# Shaping an antibody interface against a SiaC family protein

The target is a SiaC family regulatory phosphoprotein domain-containing protein from Gammaproteobacteria. Its site is largely helical, with an adjoining loop, and the binder is an antibody Fv.

Target sequence: MDERLYIPATPDTPEVDFHFAQRHLSLRGESYPESAVHFYHDILQRTRAFLQGLKEDRVRVTIELKYFNSSSTKMLFNLVECLNQATADGNHILLEWLHDPEDDTLLEFGQELAEDFPDLDLRLIPTQSA

Starting Fv: VH: EVQLVQSGAEVKKPGESLKISCKGSGYTGIFIGYGWVRQMPGKGLEWMGMIPRFTGDTYYSEKFKVQVTISADKSISTAYLQWSSLKASDTAMYYCARLSLKHSGAIEYWGQGTLVTVSS VL: DIVMTQTPLSLSVTPGQPASISCRSSQSLVDEFGFNSLHWYLQKPGQSPQLLIYEVSNRFSGVPDRFSGSGSGTDFTLKISRVEAEDVGVYYCMQFSVEHLTFGQGTKVEIK

Modelled complex:
């Protein structure tokens, strides 16, 4: 039985709130860790294990980042790649990619992820009062 | 098709400033950013640093950190390498590189090179 | 810093014979997902470098199947099963880390 992975936000790292049993995974805040590999390692390992155990399940993933550094870019790509693999394995993964409509950086990243992973149900959602 | 087109060869004197450019075209999709590689005459490839596409954090190898400035203008898909005061030891070929996110930082595309000659 | 060490630094090969180039890193290149961020490039005389092999063993588009890569962790090998005249040049391995990208010293391959 999968449980919850919760990591509180810091000024440099996002809140991680992965409710595996409820099939709702959220990542919110800023991602500027000194070591992206160190911060994301356990998160990605546990997420991959969770996704590999799914059988025709539905999962909602919400990503709402205000800022991220280049080290985090690779880790975020790796996370989305895991979601895409779970989709290919027969699951329905809804990825909600929230972006500030006045800051096109996160929108552009999300658009290019959607192009790289056309079978993933990735939805670009402008923030207003999310 | 992706192309990286660099600015032309430069002949400069010690103490002069210089800014060379690399314009990317012909590709959509995700990549890490633009990097710069130095090749001194008869020598191997040296990584200088990079500027990520989506963030403002620039990475330099320690050897070049105070020697050059790497910057970009995203609106015209152009990266820059800049010296405030050239030295004769800066004489080299400079390549721009585009780093793949999908393929773990592999440099799939290289510019044609910019020869910089600095002589007294 | 991750140091990449190539051997040999120079290689003279009779046309049609195999060639093998070694690249060793000062620390493991395997990331937490099992990927090795190790890539190989060829710089032909008078040209820009070009990607041959990415992530240890994957041939880039247009690269002939006589080129192959192998290895893991700290020890990597590029092999050319039958060297042709067009294969002359300097071969480089490169490791990728966002903060610490480094090239090997290069291996010059010539035809005897």
């Amino acid at each position: 039985m999968d449980e919850r992975l919760y990591i509180p936000a810091t000024p440099d790292t996002p809140e991680v709130d992965f409710h595996f049993a409820q099939r709702h995974l959220s990542l919110r805040g800023e991602s500027y860790p000194e070591s992206a590999v160190h911060f994301y390692h356990d998160i990605l390992q546990r997420t991959r294990a969770f996704l590999q155990g799914l059988k025709e399940d539905r999962v909602r993933v919400t990503i709402e980042l205000k800022y991220f550094n280049s080290s985090s870019t690779k880790m975020l790509f790796n996370l989305v790649e895991c979601l895409n693999q779970a989709t290919a394995d027969g699951n329905h993964i809804l990825l909600e990619w929230l972006h500030d409509p006045e800051d096109d950086t996160l929108l552009e990243f999300g658009q290019e992820l959607a192009e790289d992973f056309p079978d993933l149900d990735l939805r670009l959602i402008p923030t207003q009062s999310a | 098709e992706v192309q990286l087109v660099q600015s032309g060869a430069e002949v400069k004197k010690p103490g002069e400033s210089l800014k060379i450019s690399c314009k990317g075209s012909g590709y959509t999709g995700i990549f890490i950013g633009y990097g710069w590689v130095r090749q001194m005459p008869g020598k191997g490839l040296e990584w200088m640093g990079m500027i990520p596409r989506f963030t403002g954090d620039t990475y330099y190898s320690e050897k070049f950190k105070v020697q050059v400035t790497i910057s970009a203008d995203k609106s015209i898909s152009t990266a820059y390498l800049q010296w405030s005061s050239l030295k004769a030891s800066d004489t080299a070929m400079y390549y721009c590189a585009r780093l793949s996110l999908k393929h773990s930082g592999a440099i799939e595309y290289w510019g044609q090179g910019t020869l910089v000659t600095v002589s007294s | 810093d991750i140091v990449m060490t190539q051997t040999p630094l120079s290689l003279s090969v009779t046309p049609g014979q195999p060639a093998s180039i070694s690249c060793r890193s000062s620390q493991s290149l395997v990331d937490e997902f099992g990927f090795n961020s190790l890539h190989w490039y060829l710089q032909k005389p008078g040209q820009s470098p070009q990607l041959l092999i990415y992530e240890v063993s994957n041939r880039f588009s247009g690269v002939p199947d006589r080129f192959s890569g192998s290895g893991s962790g700290t020890d990597f090998t590029l092999k050319i099963s039958r060297v042709e005249a067009e294969d002359v040049g300097v071969y480089y391995c490169m490791q990728f880390s966002v903060e610490h990208l480094t090239f090997g010293q290069g291996t010059k391959v010539e035809i005897k």

Numbering is sequential along each chain; binder residues are marked VH or VL, and unmarked residues are the target's. Initially, CDR-H2 meets F68, N69 and S70, CDR-H1 and CDR-H3 converge on F77, and CDR-L1 lies along the helix bearing H41 and L44.

All structures and outcomes here are computed, and none is measured in a laboratory. Each mutant is compared with the template, the best design up to that point.

## The heavy-chain loops

VH P52N, in CDR-H2, is predicted to bind far more tightly. Proline only rests against S70, whereas asparagine keeps that contact and hydrogen-bonds to S70 and T73. Pairing an amide with these hydroxyls probably explains the gain, and VL E99 also comes against S70. This mutant becomes the template.

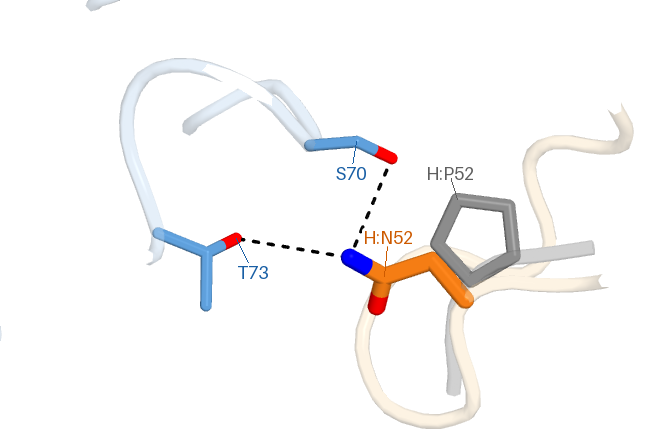
VH P52N beside S70 and T73, with the old side chain gray, the new one orange and target residues blue. Throughout, dashed lines are the polar contacts of just the one model drawn; the text follows the consensus of the predictions, so the two can differ.

With VH K102S, in CDR-H3, predicted affinity is lower. Both residues touch F77, so the contacts leave the loss unexplained, although lysine's length or charge may matter.

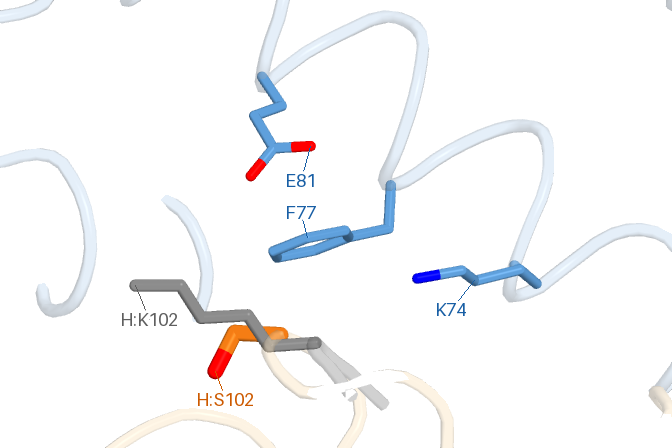
VH K102S near target K74, F77 and E81.

Combining VH Y27G in CDR-H1 with VH F54W in CDR-H2 leaves computed binding about the same. Glycine gives up tyrosine's hydrogen bond to D116. Tryptophan retains F68, F109 and E112 and adds E108, but its backbone bond to T105 disappears, as does the bond from VH N52 to T73. Gains and losses may cancel, and the template stays.

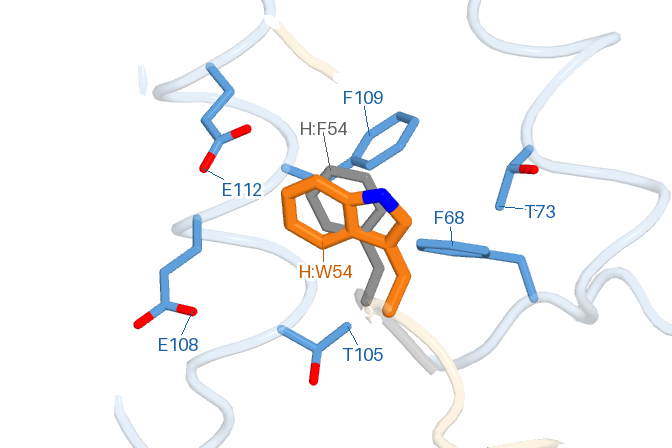
VH F54W among F68, E108, F109 and E112.

The pair VH G29Y and VH D57N is computed to be unfavorable. VH position 29 only grazes D116 with either residue, and asparagine preserves aspartate's hydrogen bond to Y67. Lost glycine flexibility or lost charge could be responsible, but the contacts offer no explanation.

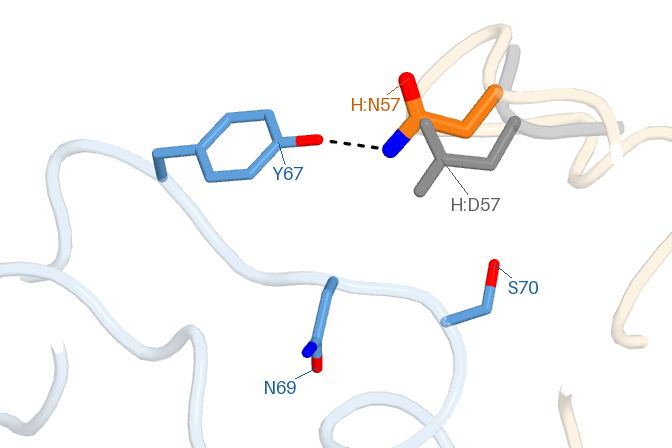
VH D57N beside Y67, N69 and S70.

Computed binding goes down sharply with VH T55K and VH S104G, and no reliable complex emerges. In the template, threonine lies against F68 and N69, while the CDR-H3 serine scarcely reaches target K74. Lysine may fit poorly against the target loop, or glycine may loosen CDR-H3.

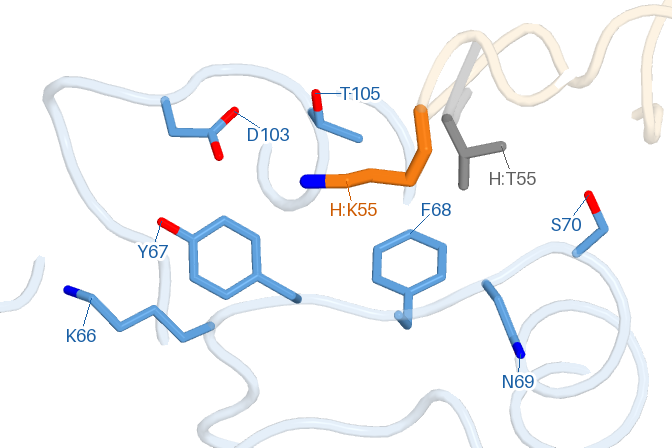
VH T55K near K66, F68, N69 and D103.

VH F54Y with VH K102D is far inferior by the score, and the Fv cannot be placed with confidence. The edits add a hydroxyl to a ring seated against F68 and F109 and reverse a charge beside F77. Either could be costly next to these nonpolar groups.

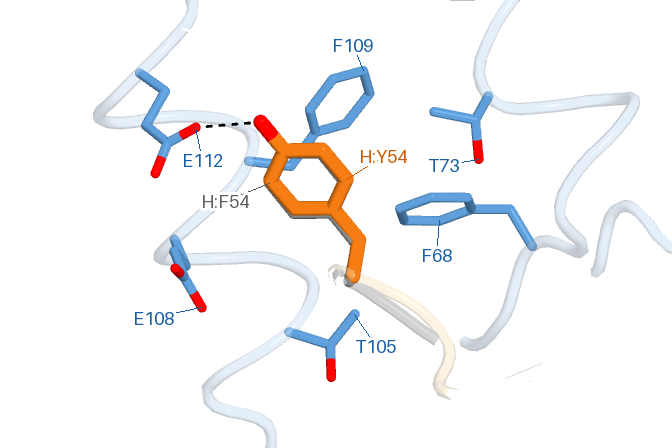
VH F54Y among F68, T105, F109 and E112.

## CDR-H2 and the surface around S70

VH N52S is predicted to bind far more weakly. No dependable pose remains to inspect, but serine is plausibly too short to bridge S70 and T73 as asparagine does. Polarity alone appears insufficient here.

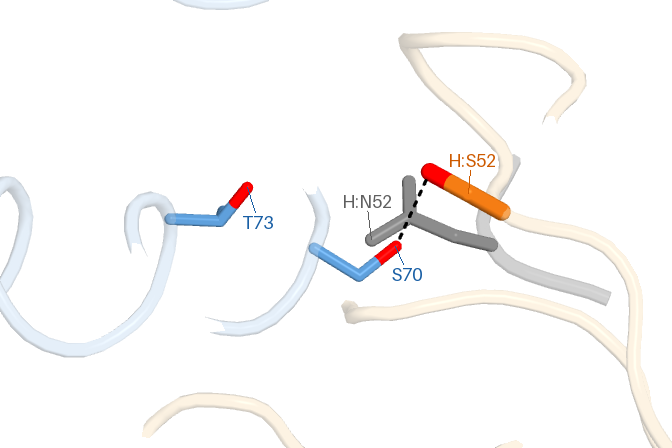
VH N52S beside S70 and T73.

For VH R53M with VH D57E, predicted affinity is much lower, and the binding geometry is uncertain. Methionine cannot preserve arginine's salt bridge to E112, and glutamate lengthens the side chain that bonds to Y67. Their separate costs are unknown.

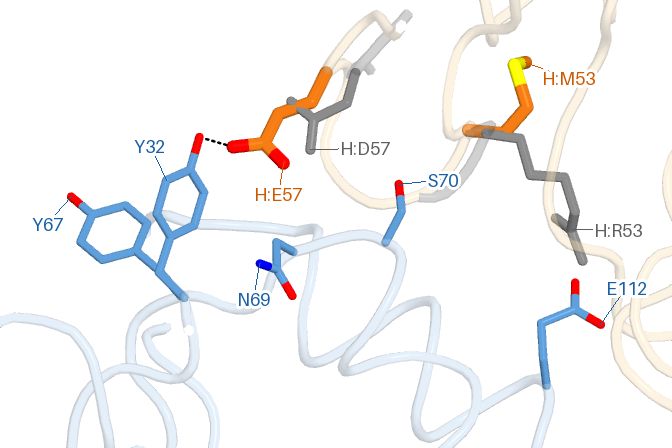
VH R53M and VH D57E with Y67, N69, S70 and E112.

VH T55F makes little difference to computed binding and is not retained. Phenylalanine keeps F68, leaves N69 and reaches Y67, T105 and L106. Nearby, VH R53 gains a salt bridge to E108 and VH D57 a bond to the S70 backbone, while VL E99 withdraws from S70. The position seems to accommodate a ring without profiting from it.

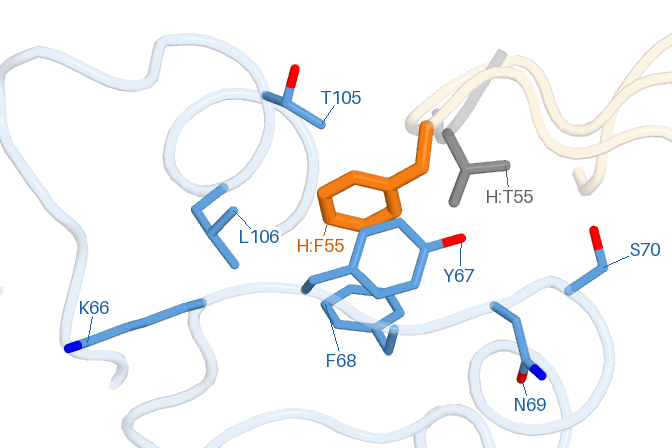
VH T55F near Y67, F68, T105 and L106.

Together, VH N52D and VH K102T are computed to be unfavorable. Aspartate bonds to S70 but not T73, and VH L101 loses T73 as VL E99 loses S70. Threonine still touches F77. The missing amide donor may matter, but so may the lysine, whose replacement by serine is unfavorable on its own.

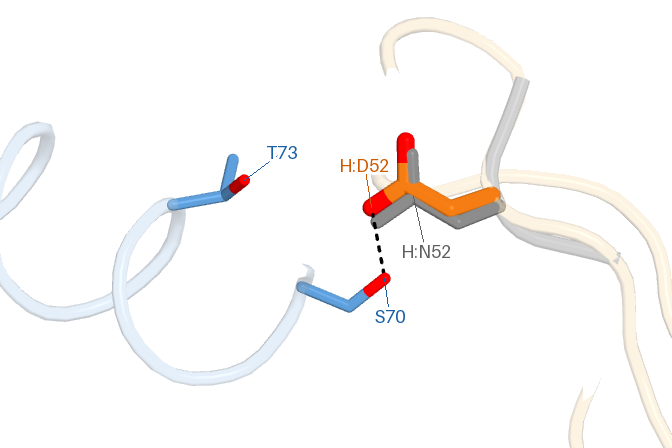
VH N52D beside S70 and T73.

## CDR-L1 and the heavy-chain contacts

Computed binding goes down with VH F54L and VL F33Y. Leucine holds F109 but gives up F68 and E112, and VH N52 no longer bonds to T73. In CDR-L1, tyrosine stays against H41 and L44 and adds hydrogen bonds to the backbone of Y40 and H41. Reduced heavy-chain packing may outweigh these, though neither edit is isolated.

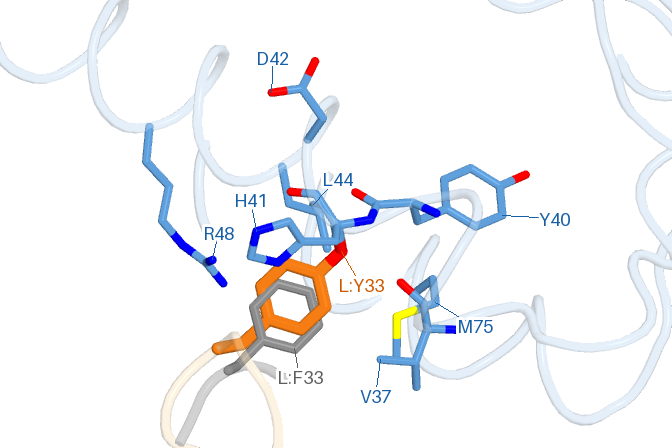
VL F33Y beside Y40, H41 and L44.

The mutant carrying VH N52P and VH T55A is predicted to bind far more weakly and has no trustworthy pose. Restoring proline removes the amide serving S70 and T73, while alanine trims the side chain against F68 and N69, possibly compounding the loss.

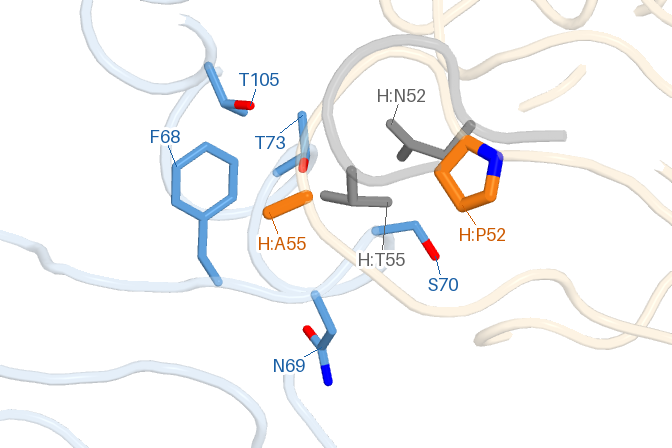
VH N52P and VH T55A with F68, N69, S70 and T73.

Predicted affinity is higher with VH I32L and VL E32S, and both enter the template. In CDR-H1, leucine reaches T73 where isoleucine has no stable contact. In CDR-L1, serine keeps H41 but releases V37, and neighbouring VL F33 gains C82. Better packing at T73, a resettled light-chain loop, or both could account for the gain.

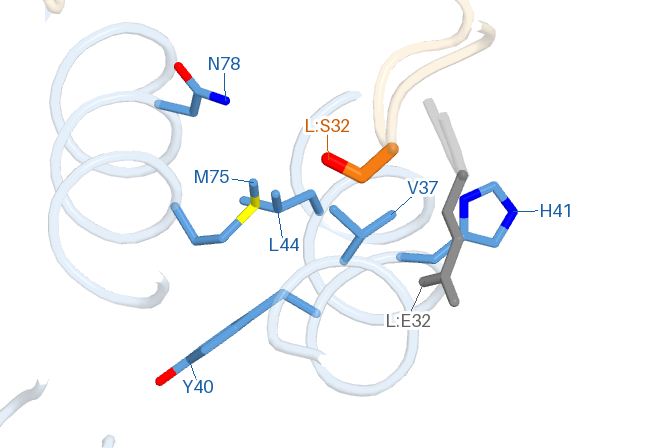
VL E32S near V37, H41 and L44, with the old binder laid onto the new pose.

VH I30R with VL S32W is computed to be strongly unfavorable, leaving the complex poorly defined. The CDR-H1 isoleucine sits against F77, F109 and L113, a hydrophobic patch that probably resists arginine despite the adjacent E112 and D116. Tryptophan may also crowd H41.

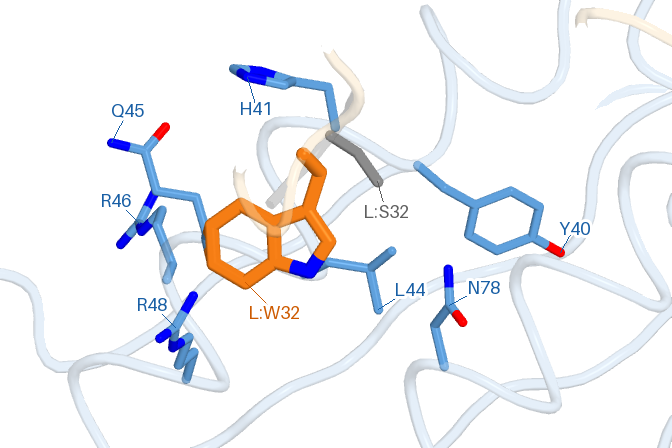
VL S32W near H41, L44, Q45 and R48.

Computed binding goes up with VL F33L and VL V56A, and both are carried forward. Leucine retains phenylalanine's contacts with L44, R48, N78 and C82 and adds a hydrogen bond from its backbone to R48, while VL S32 gains one to H41. The smaller side chain may let CDR-L1 seat more closely. VL position 56, in CDR-L2, has no persistent target contact either way, but an indirect contribution remains possible.

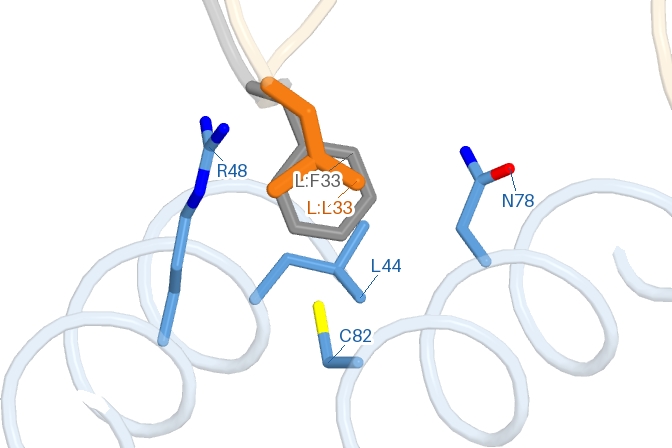
VL F33L among L44, R48, N78 and C82.

VH G29A with VL S32E is inferior by the score. Alanine, like glycine, merely brushes D116. Glutamate keeps L44, reaches M75 and bonds to N78, but abandons H41, and VL L33 loses C82. The longer, charged side chain may displace the loop, although removing the glycine could also contribute.

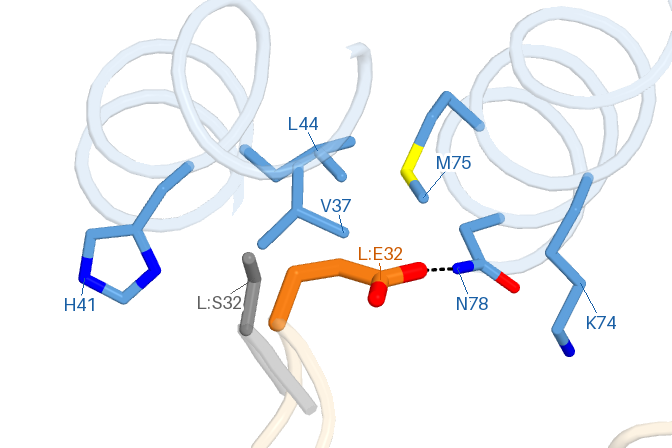
VL S32E near H41, L44, M75 and N78.

VH I30V is predicted to bind more weakly. Valine keeps F77, F109, E112 and the backbone hydrogen bond to D116, but falls short of L113. Isoleucine's extra carbon therefore appears to help fill this patch.

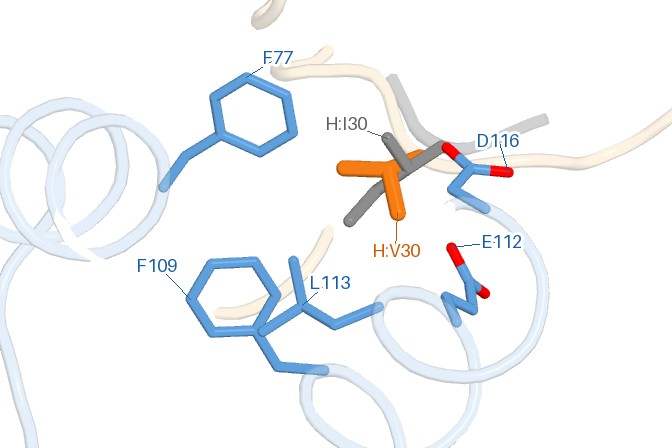
VH I30V among F77, F109, E112, L113 and D116.

## The interface as a whole

The best design is the template established by VL F33L and VL V56A, which also carries VH I32L, VH P52N and VL E32S. Its predicted affinity is far higher than that of the starting Fv, and its interface is modelled with confidence.

Final Fv: VH: EVQLVQSGAEVKKPGESLKISCKGSGYTGIFLGYGWVRQMPGKGLEWMGMINRFTGDTYYSEKFKVQVTISADKSISTAYLQWSSLKASDTAMYYCARLSLKHSGAIEYWGQGTLVTVSS VL: DIVMTQTPLSLSVTPGQPASISCRSSQSLVDSLGFNSLHWYLQKPGQSPQLLIYEASNRFSGVPDRFSGSGSGTDFTLKISRVEAEDVGVYYCMQFSVEHLTFGQGTKVEIK

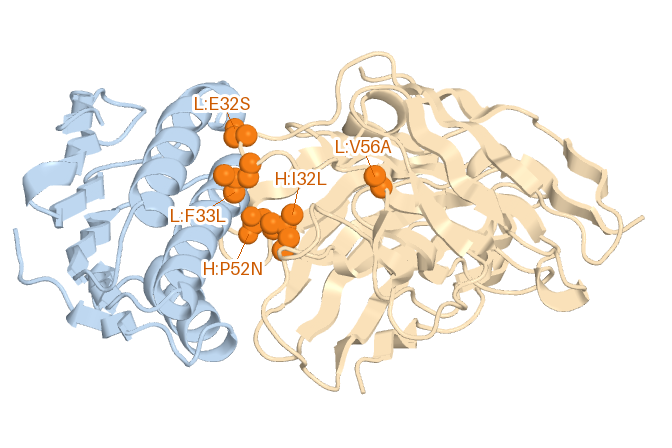
The final complex, with the target pale blue, the binder pale orange and side chains that differ from the start as orange spheres.

Single edits show most clearly what the predictions favor: asparagine at VH 52 to bridge S70 and T73, isoleucine at VH 30 to fill the patch of F77, F109 and L113, and lysine at VH 102, which in the final model lies on F77 and pairs with D116. Around them, VH F54 covers F109, VH L32 and VH L101 meet T73, and VH R53 and VH K74 offer positive charges to E112 and E108. Paired edits suggest that CDR-L1 does best with a small polar residue at VL 32 for H41 and an aliphatic one at VL 33 for L44, R48 and C82.

The predictions argue against replacing the VH 52 amide or shortening VH 30 or VH 102. Less certainly, because the edits come in pairs, they disfavor positive charge at VH 30 or VH 55, loss of VH G29 or VH R53, and bulky or acidic residues at VL 32. Larger aromatic groups at VH 54 or VH 55 extend the contact surface without a predicted gain.